Researcher: The target is an aminotransferase from Actinomycetes, possibly one domain of it: MIEIDSRGSKCPQPIIDLAQGLLRNPAEVEFRLLSDDVATWSDLTAWSRMTGHQVTASTPATFLIRRVRN

The starting antibody Fv has heavy (HC) and light (LC) chains, each numbered sequentially: VH: QVQLVQSGAEVKKPGSSVKVSCKASGYNFTLSVFNWVRQAPGQGLEWIGQIVNMINRTNYNAKFQGRVTITVDKSTTTAYMELSSLRSEDTAVYFCAGLGLDDEEDDNYYWGQGTTVTVSS VL: DIQMTQSPSSLSASVGDRVTITCKASQDIRRRLAWYQQKPGKAPKFLIYYGNRLDWGVPDRFSGSGSGTDFTLTISSLQPEDFATYFCQQSRSSPLTFGQGTKLEIK

Structure prediction before any mutation:
């Protein structure tokens, strides 16, 4: 599992960081995004819809991402 | 190779609108972010806004909110910035600047050549 | 808004000199800082991203350092083509903001 710490950044930066993380780590399936911007879940939901990857809100400011391969 | 090519110079009257285009090539367009930045004569750089293609989201500098619209056309891989209610202080060179995410170690950060917009009464 | 302050505003130097330009952010931006070079009448050119990573094709005489609020661009041995204006820019938070620029002139 790879952790991506985007706390203190405003959206859309946490989503950009996440997308970069997935591209740079093609063998990894599970990612943890740390982000404390209130818009993060809305952007993650949009990102999940456009990519097909799974996103789950965990604890506050913590999101779990599972790469879905086709 | 990655390249951003902008539309040509424009001369506009106060109160009108301008729409600048930025044609991208060599990008993964769906994983790109396009920023618009302007530079008034003899001045520094000012961020206008961005479009984040991977989530279809725009963000604007509050200074321009209500006068600016940033869009993309995915079929032509072109970004657009339209600025309305033009004033003389909007005279500047307008740049698009792209970030394209890549599976290699380096991301693709490129600037267009600039589009001069002159607003004269 | 995060304000970016560059120092010095202008600098005169000779070919072969070591040059240092600083950029200070008004808030912690971690490493979300880029450096750009701009020559008169041209678009800015991307030099460094994420504080210290050189863009492809940028000569290794350019280096970046710092994190948090204090950042430095260094040119280890100045070349004739390096005389330009240099900008820093933060990407931690909207609006994205630029330093006011540092003009590097030939002595």
């Amino acid at each position: 599992m790879i952790e991506i710490d985007s706390r203190g950044s405003k959206c859309p930066q946490p989503i950009i960081d996440l997308a970069q993380g997935l591209l740079r780590n093609p063998a990894e399936v599970e990612f943890r995004l740390l982000s404390d911007d209130v818009a993060t879940w809305s952007d993650l939901t949009a990102w999940s819809r456009m990519t097909g990857h799974q996103v789950t809100a965990s604890t506050p400011a913590t999101f779990l991402i599972r790469r879905v391969r086709n | 190779q990655v390249q951003l090519v902008q539309s040509g110079a424009e001369v506009k009257k106060p109160g009108s609108s301008v729409k600048v285009s930025c044609k991208a090539s060599g990008y993964n367009f769906t994983l790109s972010v396009f920023n618009w930045v302007r530079q008034a004569p003899g001045q520094g750089l000012e961020w206008i806004g961005q479009i984040v293609n991977m989530i279809n989201r725009t963000n604007y500098n509050a200074k321009f909110q209500g006068r600016v619209t940033i869009t993309v056309d995915k079929s032509t891989t072109t970004a657009y910035m339209e600025l309305s209610s033009l004033r003389s202080e909007d005279t500047a060179v307008y740049f698009c600047a792209g970030l394209g995410l890549d599976d290699e170690e380096d991301d693709n950060y490129y600037w267009g050549q600039g589009t001069t917009v002159t607003v004269s009464s | 808004d995060i304000q970016m302050t560059q120092s010095p505003s202008s600098l005169s130097a000779s070919v072969g000199d070591r040059v240092t330009i600083t950029c200070k952010a008004s808030q912690d931006i971690r490493r979300r800082l880029a450096w750009y070079q701009q020559k008169p009448g041209k678009a800015p050119k991307f030099l460094i991203y994420y504080g210290n990573r050189l863009d492809w094709g940028v000569p290794d005489r350019f280096s970046g350092s710092g994190s948090g609020t204090d950042f430095t661009l260094t040119i280890s041995s100045l070349q004739p083509e390096d005389f330009a204006t240099y900008f820093c820019q933060q990407s931690r938070s909207s609006p994205l903001t630029f330093g006011q620029g540092t003009k590097l002139e030939i002595k």

Modeller: All structures and outcomes here come from computation, not experiment.

Researcher: What do HC V33I and L101A do?

Modeller: They are predicted to destabilize the complex greatly. HC V33 originally rests against target I16, and HC L101 against target A19, Q20 and L23. Alanine may leave that helix poorly covered, but the mutant cannot be placed reliably, and either swap could be responsible.

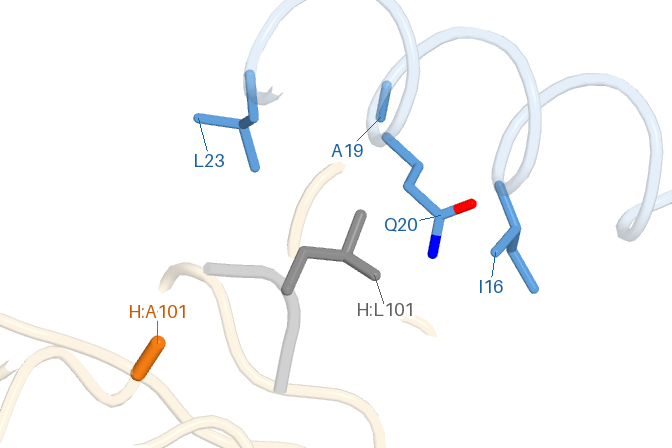
HC L101A is overlaid on the earlier pose, with the old side chain gray, the new one orange, and target I16, A19, Q20 and L23 blue. The close-ups each come from a single predicted structure, whose polar contacts are dashed; the description keeps to bonds found in a majority of the models.

Researcher: And HC N59D with L101F?

Modeller: This mutant is predicted to bind far more weakly. HC N59 only grazes target C11 and P12 beforehand. The added charge or the bulkier ring might fit badly, but there is no dependable structure to tell which.

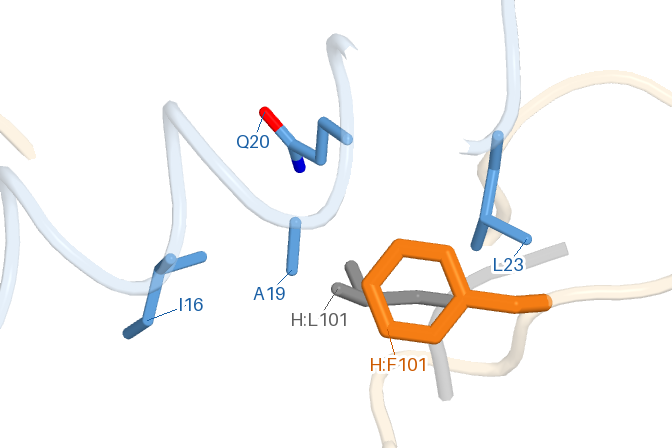
HC L101F is shown with target I16, A19, Q20 and L23.

Researcher: What about HC I55A with LC S94Y?

Modeller: The pair is predicted to stabilize the complex and is carried forward. HC I55 lies against target D43, A46 and W47, whereas alanine just brushes D43. LC Y94 reaches target K10, where serine had no steady partner.

The binder also shifts. HC L31 leaves target L23 for W47 and M50, and HC T30 meets M50, while HC V33 loses target I16 and HC M54 loses target A19. Covering the nonpolar tryptophan and methionine may outweigh those losses.

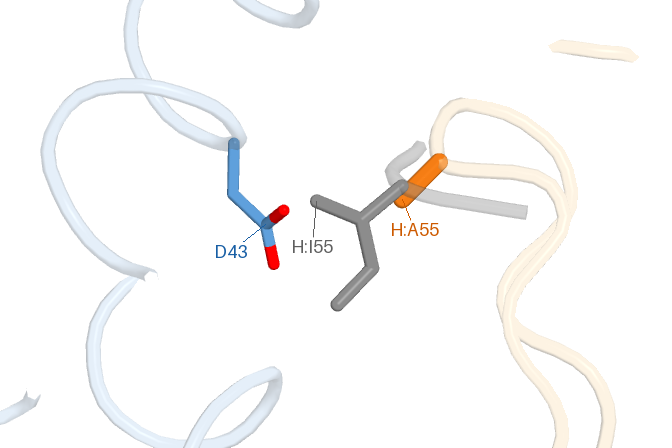
HC I55A appears beside target D43, with the old binder overlaid on the new pose.

Researcher: How do HC D103P and N108L fare on that design?

Modeller: Binding is predicted to be tighter, so both stay. Proline gives up aspartate's hydrogen bond to target H53 and salt bridge to R67, but nestles against A19, L22 and W47. HC L108 lies along target Q20 and L23, where asparagine only skimmed L23. HC E104 takes over the salt bridge, and HC Y109 hydrogen-bonds to target Q20, so the extra packing seems to come at little polar cost.

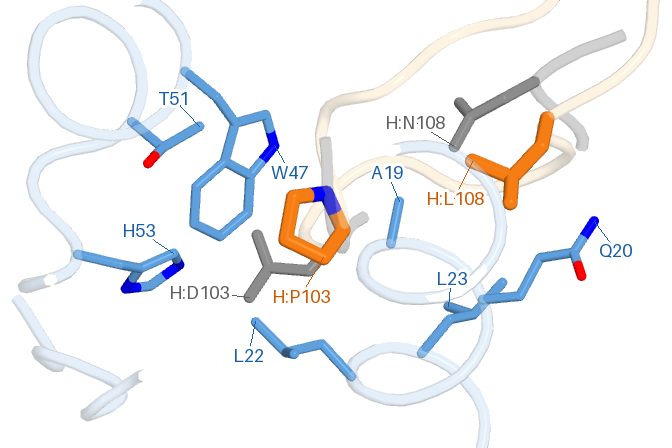
HC D103P and N108L are shown among target A19, Q20, L22, L23, W47 and H53.

Researcher: Suppose HC L101F comes with LC R30M.

Modeller: That is predicted to destabilize the complex severely. In the best design so far, HC L101 touches target I15 and I16 and hydrogen-bonds through its backbone to W47, while LC R30 bonds to the backbone of target R7. Methionine cannot donate that bond and phenylalanine may crowd the helix, though the mutant's placement is uncertain.

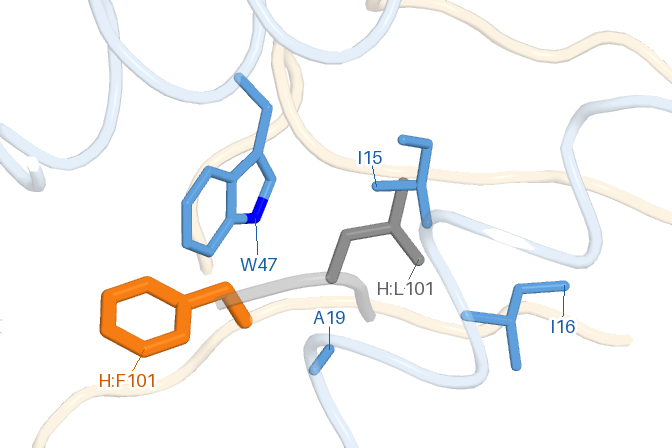
HC L101F is overlaid on the earlier pose near target I15, I16, A19 and W47.

Researcher: What happens with HC L31M and LC S91M?

Modeller: Much weaker binding is predicted. HC M31 keeps leucine's contacts with target M50 and T51 but loses W47. LC position 91 only grazes target Q13 either way. Losing the tryptophan contact may matter, but the contacts hardly explain so large a drop.

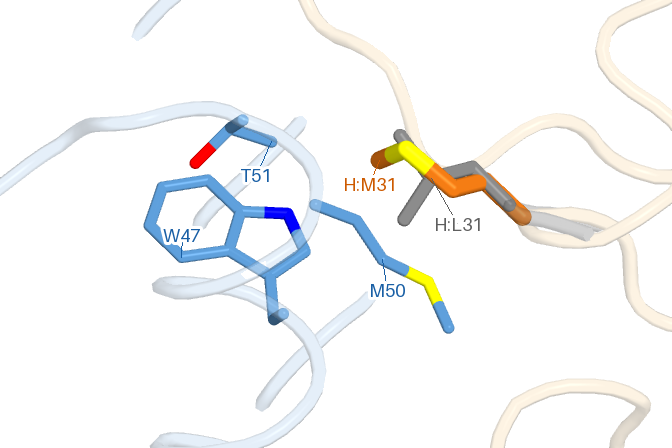
HC L31M is drawn with target W47, M50 and T51.

Researcher: And HC M54R alone?

Modeller: This swap is predicted to destabilize the complex sharply. Methionine sits among target I15, D43, A46, W47 and M50. Arginine keeps those neighbours and forms a salt bridge to D43, but HC R57 loses its own bridge there. HC L101 also trades target I15 for A19, which HC P103 loses. Arginine probably competes with an existing partner while bringing charge into a largely nonpolar patch.

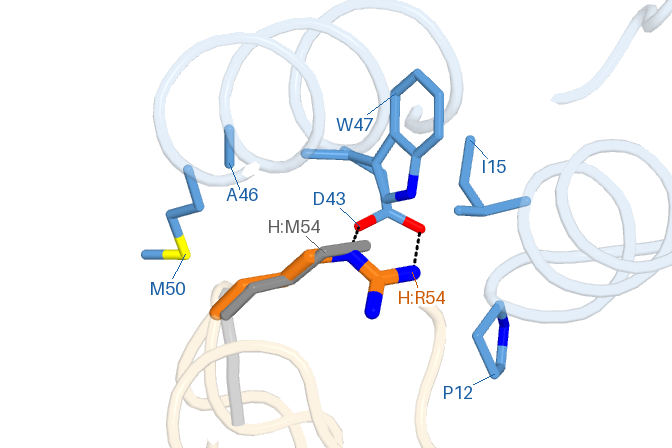
HC M54R is shown among target P12, I15, D43, A46, W47 and M50.

Researcher: What of HC V33E with L101R?

Modeller: The mutant is predicted to bind far more weakly, with no trustworthy placement. HC V33 had been touching target P12, and HC L101 target I15 and I16. Both swaps put charges where hydrocarbon surfaces meet, which is likely costly.

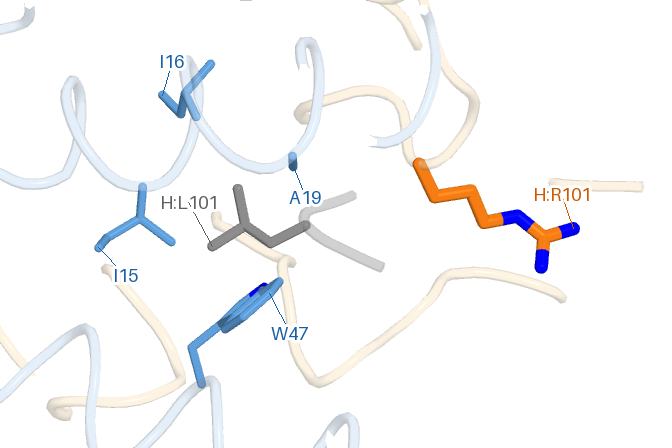
HC L101R is overlaid on the earlier pose beside target I15, I16, A19 and W47.

Researcher: What does LC R32Y do?

Modeller: It is predicted to stabilize the complex and joins the best design so far. Arginine's salt bridge to target D17 and hydrogen bond to S9 go. Tyrosine keeps the Q13 contact, lies against D17 and hydrogen-bonds to it. LC R92 picks up target S9 and LC R30 bonds to the backbone of target D5, although HC L108 loses target Q20. The ring may suit this helix by combining packing with a polar tip.

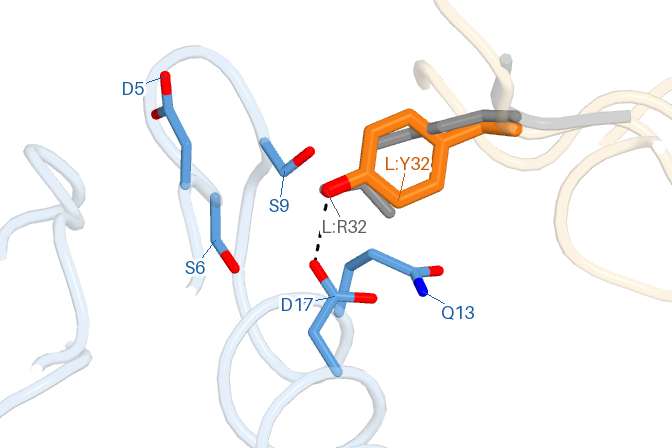
LC R32Y appears with target D5, S6, S9, Q13 and D17.

Researcher: How about HC E104D and LC R30L?

Modeller: Together they are predicted to weaken binding. The shorter HC D104 loses the salt bridge to target R67. LC L30 touches target G8 but gives up the backbone bonds to D5 and R7. LC R92 trades its bonds to target R7 and S9 for G8, and LC Y94 loses target K10. Lost polar contacts on either chain could explain it.

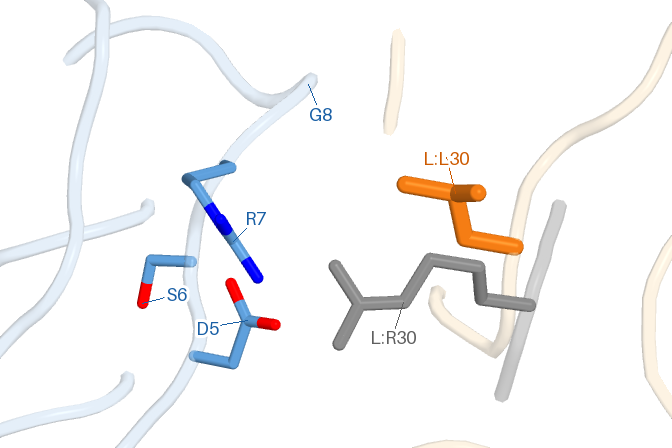
LC R30L is shown beside target D5, S6, R7 and G8.

Researcher: And HC T30N with D102E?

Modeller: This mutant is predicted to bind more tightly and becomes the best design so far. HC position 30 touches target M50 either way. HC D102 had no steady partner, but glutamate reaches target T51 and hydrogen-bonds to H53, while HC P103 loses target A19, L22 and W47. The longer reach plausibly helps, though neither swap is tested alone.

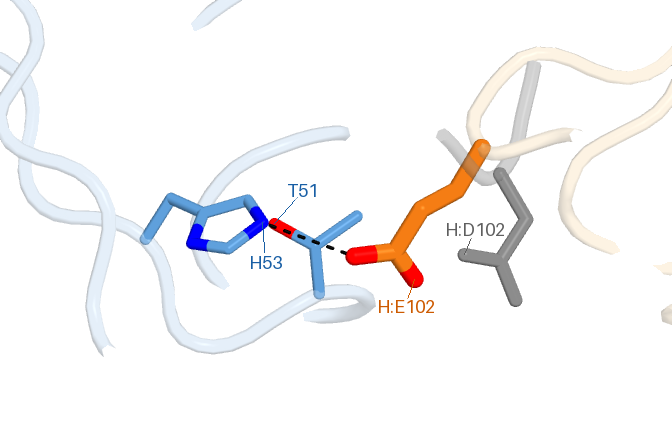
HC D102E is drawn with target T51 and H53.

Researcher: What follows from LC R92N and Y94V?

Modeller: They are predicted to destabilize the complex. LC R92 touches target G8 and hydrogen-bonds to S9 and the R7 backbone, while LC Y94 leans on target K10. Neither replacement holds a steady contact, presumably being too short, and LC R30 loses its bond to target D5.

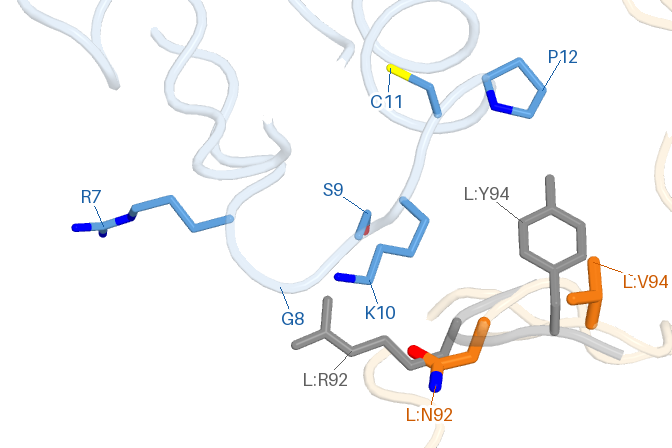
LC R92N and Y94V appear along target R7 through P12.

Researcher: What about HC V52L with LC R53F?

Modeller: Predicted binding is about the same, so neither is kept. Leucine meets target P12 as valine does. Phenylalanine still touches target R24 and removes a close pairing of positive charges, without evident net benefit. HC V33 gains target I16 while HC M54 loses target I15, changes that may cancel.

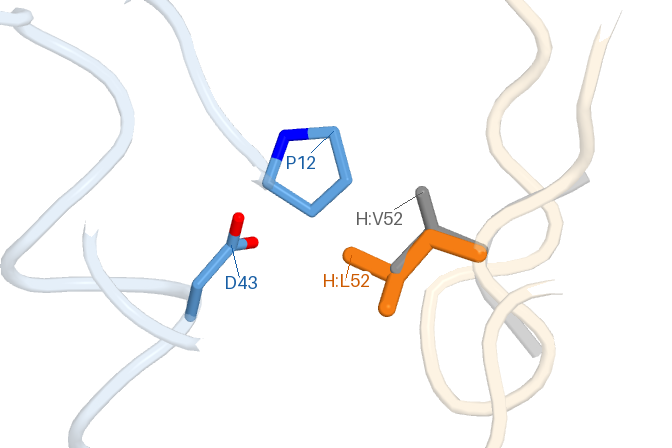
HC V52L is shown with target P12 and D43.

Researcher: And HC L99I with L108Y?

Modeller: The complex is predicted to be about as stable, and the best design so far stands. Either side chain at HC 99 covers target I16. HC Y108 keeps the contact with target Q20 and adds a hydrogen bond, and LC Y49 gains one to target R24. These may merely replace bonds to water.

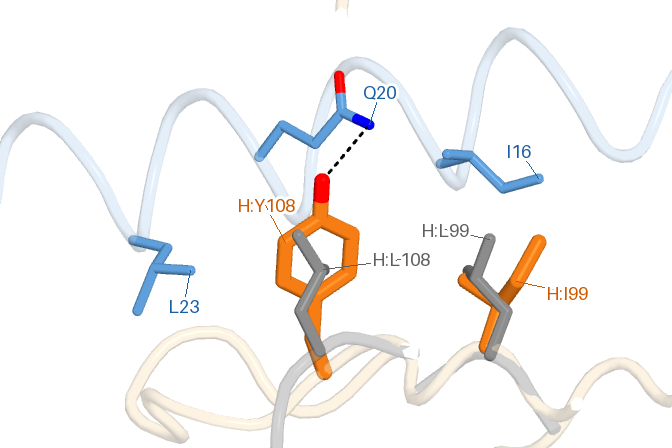
HC L108Y and L99I are drawn with target I16, Q20 and L23.

Researcher: How do HC M54L and LC R53Y compare?

Modeller: They leave predicted binding essentially unchanged and are not adopted. Leucine retains methionine's neighbours except target I15, tyrosine replaces arginine against target R24, and HC P103 regains target A19. HC position 54 appears to accept another nonpolar side chain much more readily than arginine.

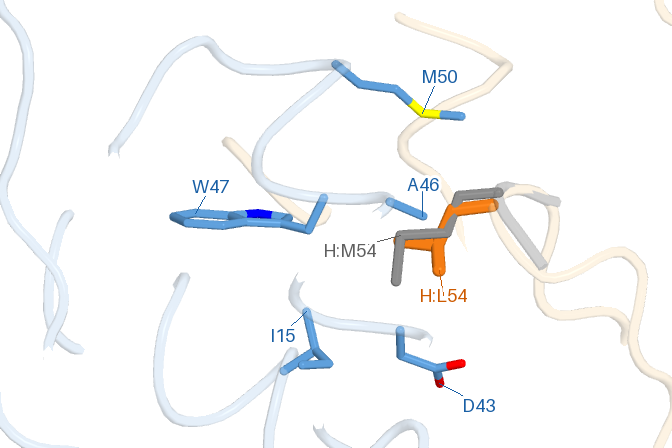
HC M54L appears among target I15, D43, A46, W47 and M50.

Researcher: What do HC L99D and LC R30V do?

Modeller: They are predicted to destabilize the complex greatly, leaving its geometry unresolved. Aspartate would put a charge where leucine covers target I16, and valine cannot reproduce arginine's bonds to the backbone of target D5 and R7. Either could contribute.

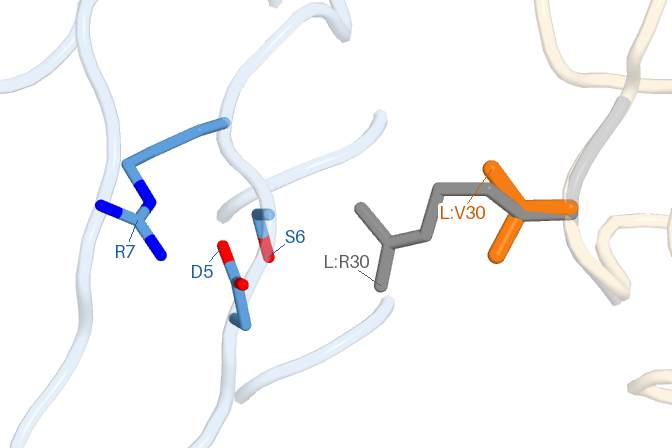
LC R30V is overlaid on the earlier pose near target D5, S6 and R7.

Researcher: Which design comes out best overall?

Modeller: The one with HC T30N, I55A, D102E, D103P and N108L, plus LC R32Y and S94Y. It is predicted to bind far more tightly than the start, with a confidently modelled interface: VH: QVQLVQSGAEVKKPGSSVKVSCKASGYNFNLSVFNWVRQAPGQGLEWIGQIVNMANRTNYNAKFQGRVTITVDKSTTTAYMELSSLRSEDTAVYFCAGLGLEPEEDDLYYWGQGTTVTVSS VL: DIQMTQSPSSLSASVGDRVTITCKASQDIRRYLAWYQQKPGKAPKFLIYYGNRLDWGVPDRFSGSGSGTDFTLTISSLQPEDFATYFCQQSRSYPLTFGQGTKLEIK

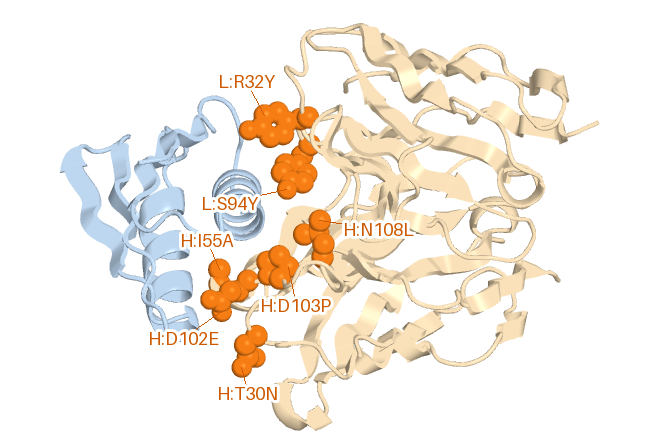
The final complex shows the target in pale blue and the binder in pale orange, with side chains changed from the start as orange spheres.

Researcher: So what does this target want from a binder?

Modeller: The predictions favor a nonpolar centre: HC L99 and L101 over target I16 and I15, HC V33 and V52 on target P12, methionine or leucine at HC 54 against target A46, W47 and M50, and HC L31 by target M50 and T51.

Around it, they favor side chains with reach: LC R30 and R92 hydrogen-bonding to the target's D5 to S9 stretch, HC R57 pairing with target D43, HC E102 reaching target H53, and LC Y32 and Y94 against target D17 and K10 respectively.

They argue against charge in the centre and against shortening the residues that hold the target's loop. Every mutant replacing HC L101 or LC R30 fares worse, though always alongside another swap. HC 108 and LC 53 appear more tolerant, and an extra hydrogen bond or salt bridge does not guarantee tighter predicted binding.